Designing a nanobody against a Bradyrhizobium DUF6894 domain-containing protein

The target, a DUF6894 domain-containing protein from Bradyrhizobium: MTAKDAATPRYYFDLRDDTGVALDEEGLELSGPRAVQAEAAKSVADMARDAVLSAPLTGGRQEMAIDVRDAGGPVMQVTFCFEIESFTSRSHSRDH

The starting nanobody, numbered sequentially rather than by an antibody scheme: EVQLLESGGGEVQPGGSLRLSCAASGFTIRRHAMSWYRQAPGKQREWVSIISPFGHTEYAESVKGRFTISRDNAKNTLYLQMSSLRAEDTAVYYCARRSRSGGGYDPYVEPDYWGQGTLVTVKP

This is the structural model for those sequences.
């Protein structure tokens, strides 16, 4: 392995939701903050699609996150929040 | 070290059922999208099913309604319950871990780890 591979920091992208945290035990070697943000964005996109597809059609508000950490501890958190509203049970208070 | 070990294959009569297992080690199975693939003699390996970290499942059209993917997070194990088996289901079945980045359900994202496979034979 080259010296530049040894200098690349490793970041861990844990999945968090209301049932707990799924730890990323392997992580990824990424060259800087822009690469970390890009990877978190890709993970959020997958997570958001997955969460919406798994949600009840009339489910309430849900919140989930990607928790990014490195050897020194927490680095960033990217949070995604959504709600699926059913118009067949729409609250009349919204009409007032 | 990431390892995937399939079991539960065998011979079965048409219309029969089998449950395949895939014991995972070296990573938390819930953190990754997990999938089953199969390869029949003389054919290309084809995707069968996927389960996402949050429990969403999808199936190839050819197995929909007959196969069920599931996992047991406490046992770190992936399953494929197969029922109403047909001769066309004869194949080596592979457990695979999908790459995490940007492609949970994208068919163009290749798995990063594969098991050794388990043979399912549906008798004529």
């Amino acid at each position: 392995m080259t010296a530049k591979d040894a200098a690349t920091p490793r970041y861990y992208f844990d999945l968090r939701d209301d049932t707990g945290v799924a730890l990323d035990e392997e992580g990824l070697e990424l060259s800087g903050p822009r690469a970390v943000q890009a990877e978190a964005a890709k993970s959020v996109a997958d997570m958001a699609r997955d969460a919406v597809l798994s949600a009840p059609l009339t489910g309430g508000r849900q919140e989930m996150a990607i928790d990014v950490r490195d050897a020194g501890g927490p680095v960033m958190q990217v949070t995604f929040c959504f709600e699926i509203e059913s118009f067949t049970s729409r609250s009349h208070s919204r009409d007032h | 070290e990431v390892q995937l070990l399939e079991s539960g294959g065998g011979e079965v009569q048409p219309g029969g059922s089998l449950r395949l297992s895939c014991a995972a080690s070296g990573f938390t199975i819930r953190r990754h999208a997990m999938s089953w693939y199969r390869q029949a003699p003389g054919k290309q390996r084809e995707w069968v099913s996927i389960i996402s970290p949050f429990g969403h499942t999808e199936y190839a059209e050819s197995v929909k309604g007959r196969f069920t993917i599931s996992r047991d997070n406490a046992k770190n194990t992936l399953y494929l319950q197969m029922s109403s088996l047909r001769a066309e289901d004869t194949a080596v079945y592979y457990c695979a871990r999908r790459s995490r980045s940007g492609g949970g359900y994208d068919p163009y994202v290749e798995p990063d780890y594969w098991g050794q496979g388990t043979l399912v034979t549906v008798k004529p």

Every structure and binding effect here is a computed estimate, presumably reasonable but never measured.

What does T28W, in the binder's CDR1, do to the interaction with the target? Prediction: it loosens the interaction. Tryptophan keeps threonine's hydrogen bond to target E25 and also rests against that residue, but binder R31 loses contact with target D24. The bulky ring may disturb the loop. The starting design remains the reference, the best so far, on which each step builds.

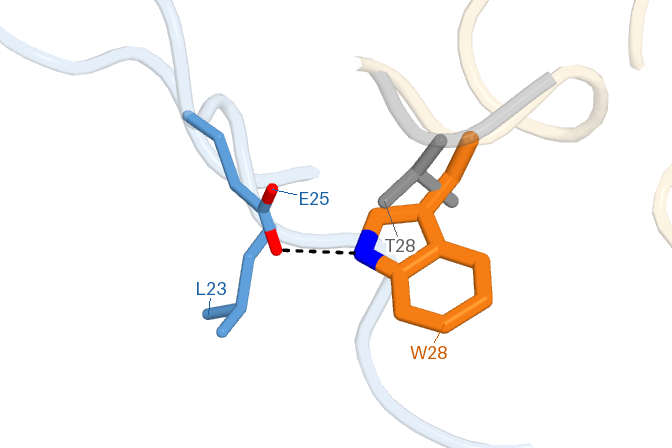
T28W beside target L23 and E25, with the old side chain gray, the new one orange and target residues blue. The close-ups each come from a single predicted structure, whose polar contacts are dashed; a bond that most other predictions lack is treated as absent in the text.

Does R100I, in CDR3, leave affinity intact? Prediction: no, it drops sharply. Arginine forms a salt bridge with target D24 and lies against L28. Isoleucine cannot pair with a charge, which may be why the variant has no reliable placement on the target.

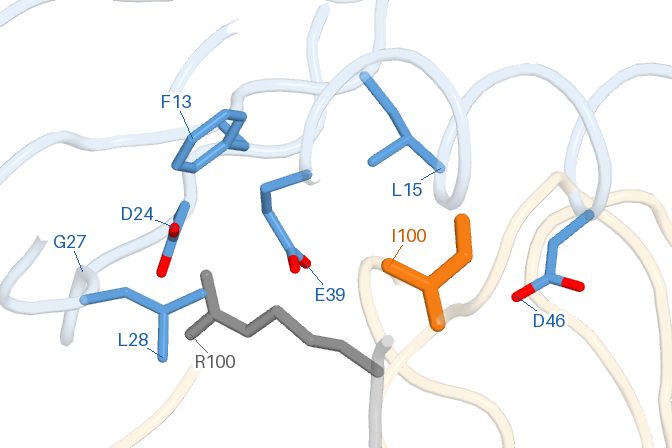
R100I overlaid on the reference pose, near target D24 and L28.

Does the R31W variant, altered in CDR1, lose affinity? Prediction: yes, a great deal. Arginine hydrogen-bonds to the backbone of target F13 and touches L15, L23 and D24. With tryptophan the binding position is uncertain; perhaps a broad, rigid ring cannot fit where a flexible chain does.

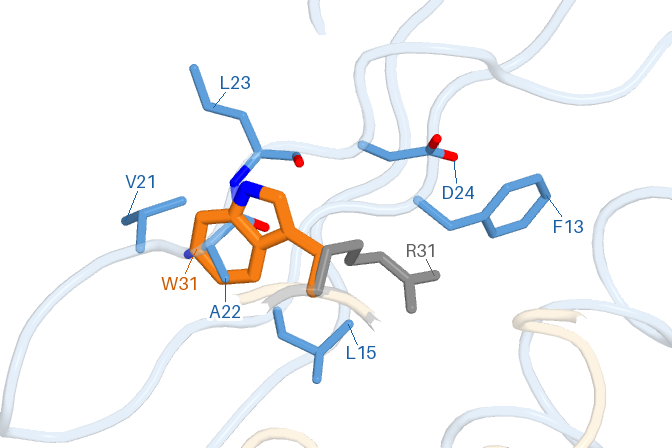
R31W overlaid on the reference pose, among target F13, L15, L23 and D24.

How would S101R, in CDR3, change engagement with the target? Prediction: it stays about the same, so serine is kept. A hydrogen bond to target E39 becomes a salt bridge, and arginine reaches target K42 and S43. Repulsion from the positive K42 may cancel the gain.

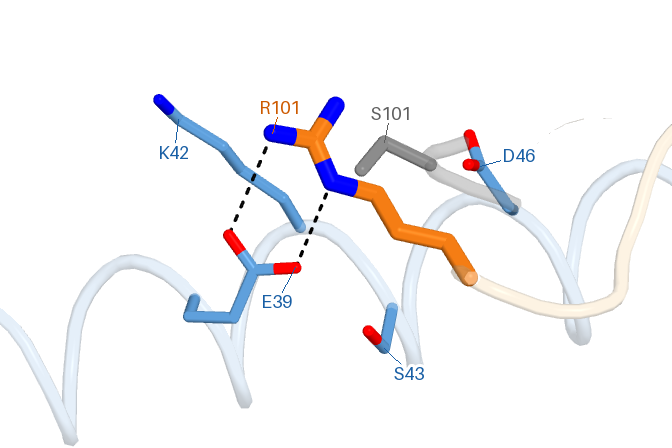
S101R near target E39, K42 and S43, with the old binder overlaid on the new pose.

What does T28L, in CDR1, do to the interaction? Prediction: it loosens it greatly. Leucine's side chain cannot hydrogen-bond to target E25, and no trustworthy arrangement emerges. Threonine and tryptophan both make that bond and fare better, suggesting that it matters.

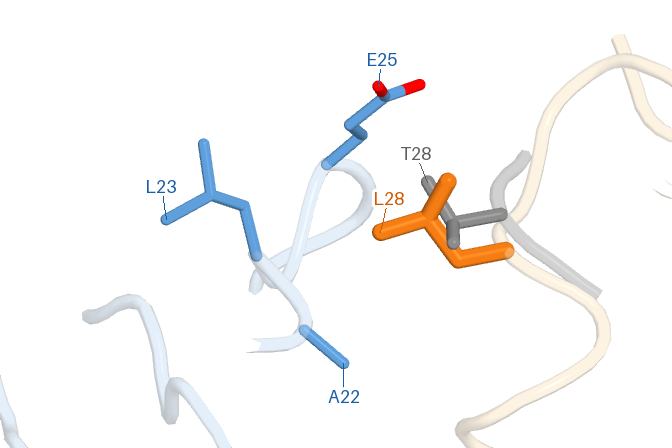
T28L beside target A22, L23 and E25.

Does R100E, in CDR3, preserve affinity? Prediction: no, it falls steeply. The complex is too uncertain to read contacts from, but glutamate would probably repel target D24, which arginine attracts.

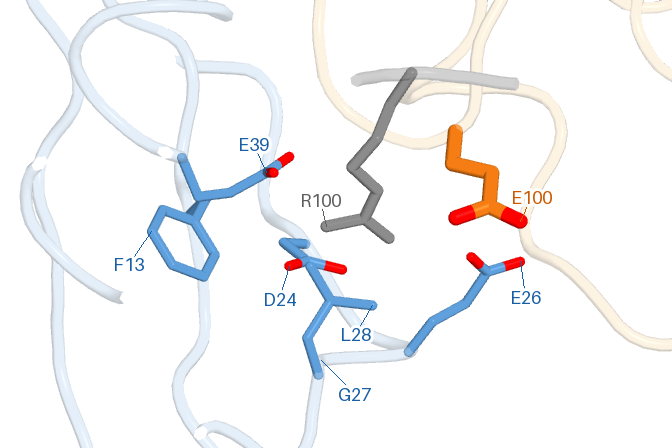
R100E near target D24, E26, L28 and E39.

Does the R100S variant lose affinity? Prediction: yes, heavily. Serine is short and neutral, and again the binder finds no convincing position. Hydrophobic, acidic and small polar replacements all fare badly, pointing to a need for a long, positive side chain near target D24.

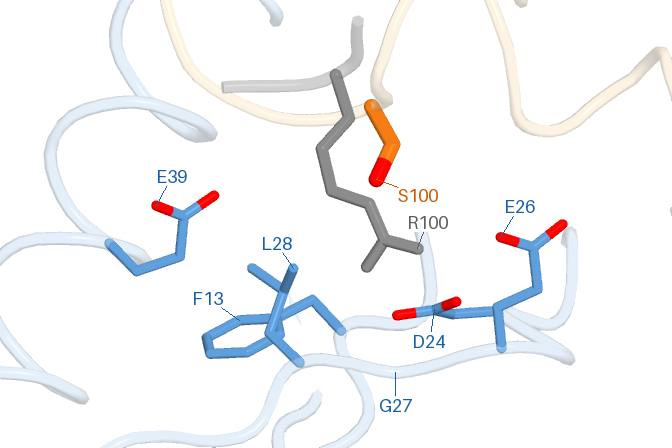
R100S overlaid on the reference pose, near target D24, E26 and L28.

How would S52G, in CDR2, change engagement? Prediction: it strengthens engagement, and this variant becomes the reference. Serine hydrogen-bonds to D50 on a target helix, whereas glycine only grazes it. Binder P53 now rests on D50, binder T28 bonds to the backbone of target L23, and binder R31 trades contact with target D24 for a hydrogen bond to S43. Removing the side chain may let the loops settle more favorably.

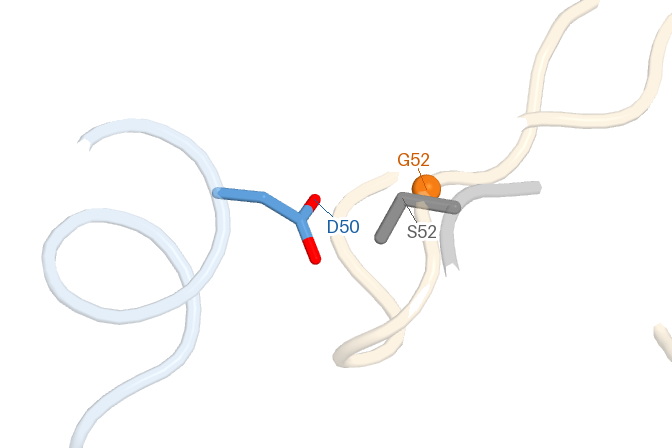
S52G beside target D50.

What does R31L, in CDR1, do to the interaction? Prediction: it tightens it, and R31L joins S52G in the reference. Leucine gives up arginine's hydrogen bonds to target S43 and the F13 backbone, keeps contact with L15, and adds A22 and D24. Binder R100 takes over both bonds, though binder T28 lets go of target A22 and E25. Given the tryptophan result, this patch seems to suit a hydrophobic side chain of moderate size.

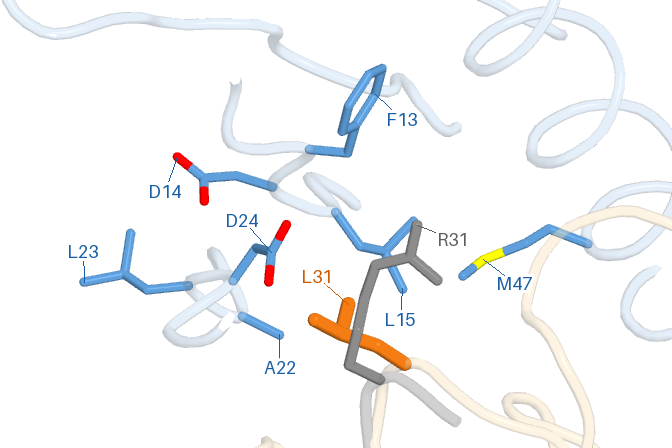
R31L among target F13, L15, A22 and D24.

Does F54Y, in CDR2, leave affinity intact? Prediction: affinity actually increases, and F54Y is carried into the reference too. The ring still nestles against target M47, D50, A51 and M64, while exchanging contact with L15 for contact and a hydrogen bond with D17. Tyrosine's hydroxyl plausibly suits the acidic rim of this largely hydrophobic patch.

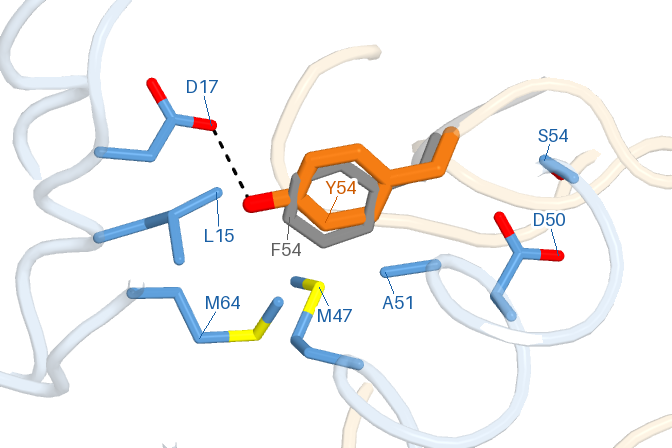
F54Y among target L15, D17, M47, D50, A51 and M64.

Does the G55F variant, altered in CDR2, lose affinity? Prediction: no, it is roughly preserved, and glycine stays. Both residues bond to target D50 through their backbone, and the added ring finds no partner on the target.

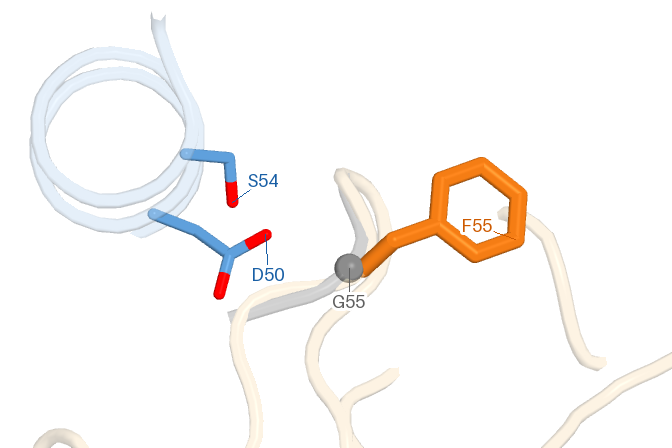
G55F beside target D50 and S54.

How would R30Y, in CDR1, change engagement? Prediction: it weakens engagement. Tyrosine still touches target A22 but forfeits the salt bridge with D17, the likely main cost. Binder L31 also loses contact with target D24, and binder R100 its bond to target S43.

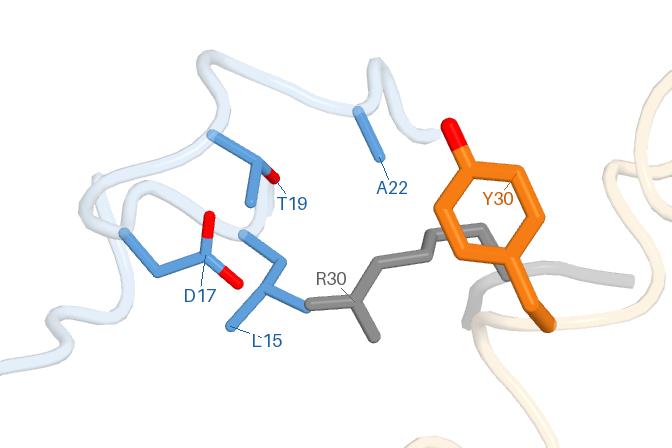
R30Y near target D17 and A22.

What does P53A, in CDR2, do to the interaction? Prediction: nothing notable; the interaction holds, and the reference keeps proline. Proline lies against target M47 and D50, while alanine retains M47 and meets D50 through a backbone hydrogen bond. The ring appears dispensable.

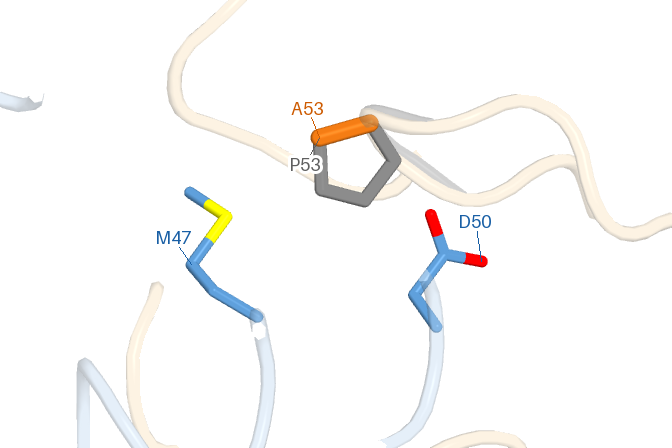
P53A beside target M47 and D50.

Does H56P, in CDR2, leave affinity intact? Prediction: no, it drops. Histidine leans on target L53 and bonds to S54 through its backbone; proline touches D50 instead. Binder G55 also loses its bond to target D50. Proline's constrained backbone, which lacks an amide hydrogen, probably upsets this loop's hydrogen bonding.

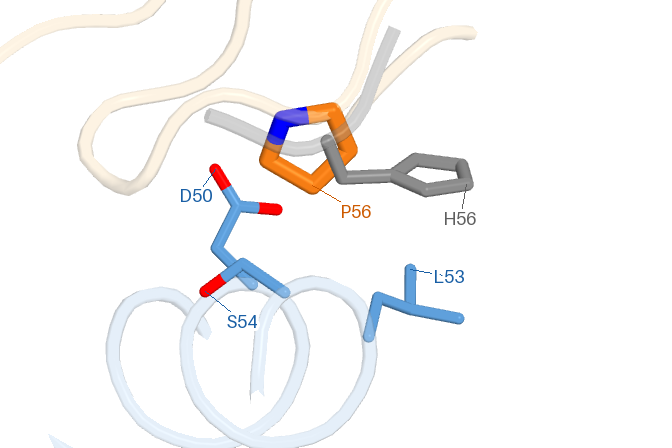
H56P near target D50, L53 and S54.

Does the S101Y variant, altered in CDR3, lose affinity? Prediction: no, it is about level, and serine remains. Tyrosine swaps serine's bond to target E39 for bonds to D24 and the G27 backbone, and lies against G27, L28 and E39. However, binder Y105 loses its hydrogen bond to target D50, so gains and losses may balance.

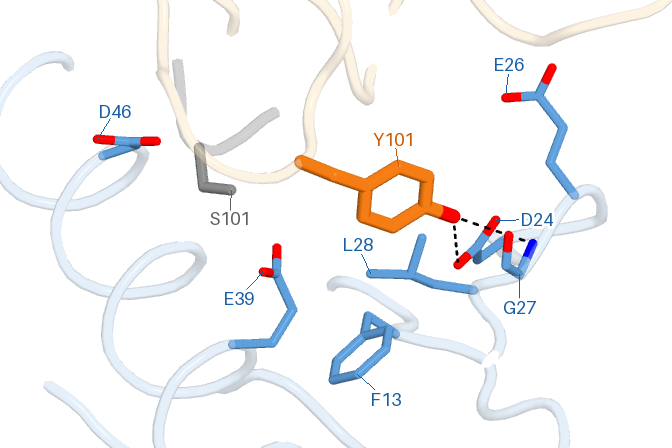
S101Y among target D24, G27, L28 and E39.

How would G55A, in CDR2, change engagement? Prediction: it leaves engagement essentially unchanged, and is not adopted. The backbone bond to target D50 persists, as with phenylalanine, suggesting that the side chain matters little here.

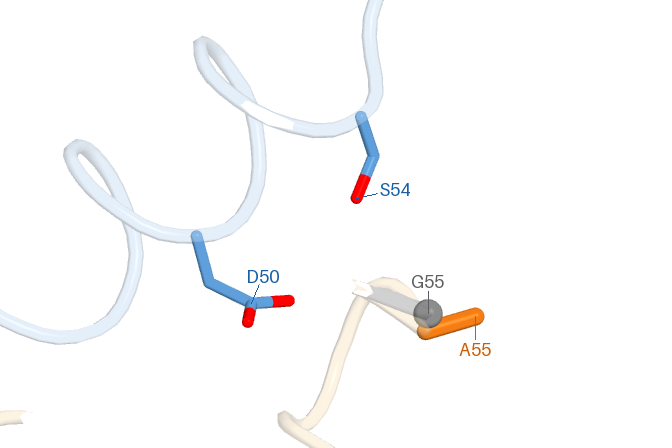
G55A beside target D50 and S54.

What does R30W, in CDR1, do to the interaction? Prediction: it loosens it severely. Like tyrosine, tryptophan keeps contact with target A22 but loses the salt bridge to D17, which supports a role for the charge. The contacts do not explain why tryptophan costs more.

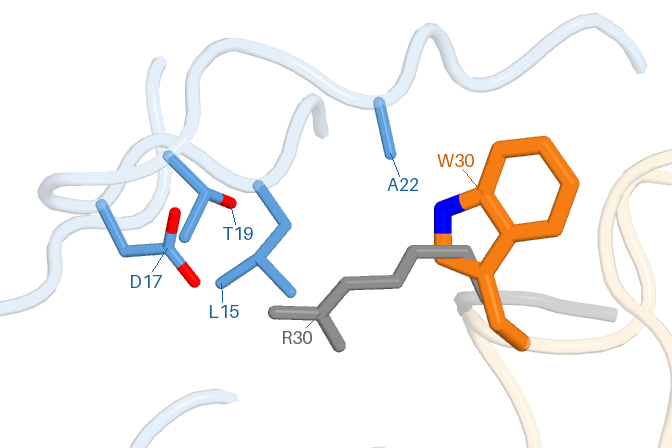
R30W near target L15, D17 and A22.

The best design overall is S52G/R31L/F54Y, predicted to bind far better than the start, with a confidently modelled interface: EVQLLESGGGEVQPGGSLRLSCAASGFTIRLHAMSWYRQAPGKQREWVSIIGPYGHTEYAESVKGRFTISRDNAKNTLYLQMSSLRAEDTAVYYCARRSRSGGGYDPYVEPDYWGQGTLVTVKP

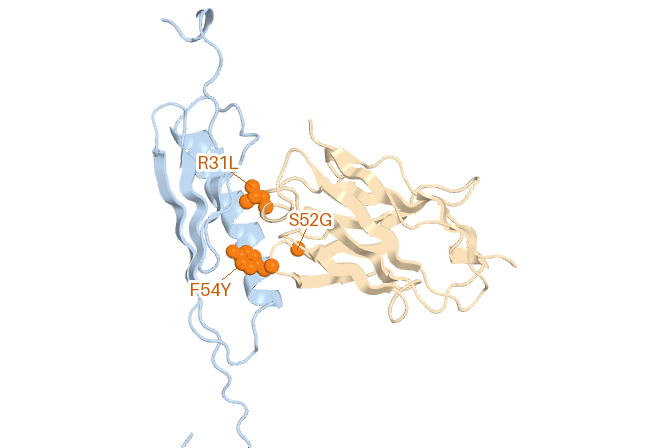
The whole final complex, with the target pale blue, the binder pale orange and the side chains of S52G/R31L/F54Y as orange spheres.

The predictions favor a binder that meets this target's acidic loop residues with positive charge: R30 for target D17 and R100 for target D24. Binder R97 pairs with target E26, and binder Y105 lies along the helix at target R49, D50 and L53, though neither is varied here. For packing, the predictions prefer a medium-sized hydrophobic leucine at binder position 31, against target L15 and A22, and tyrosine at 54, covering target M47, A51 and M64 while bonding to D17. Glycine is favored over serine at binder position 52.

They argue against replacing binder R30 or R100, and against tryptophan at 31, proline at 56 and, at least in the starting design, leucine or tryptophan at 28. Binder positions 53, 55 and 101 tolerate the replacements tried, but even added contacts there bring no clear gain in predicted affinity.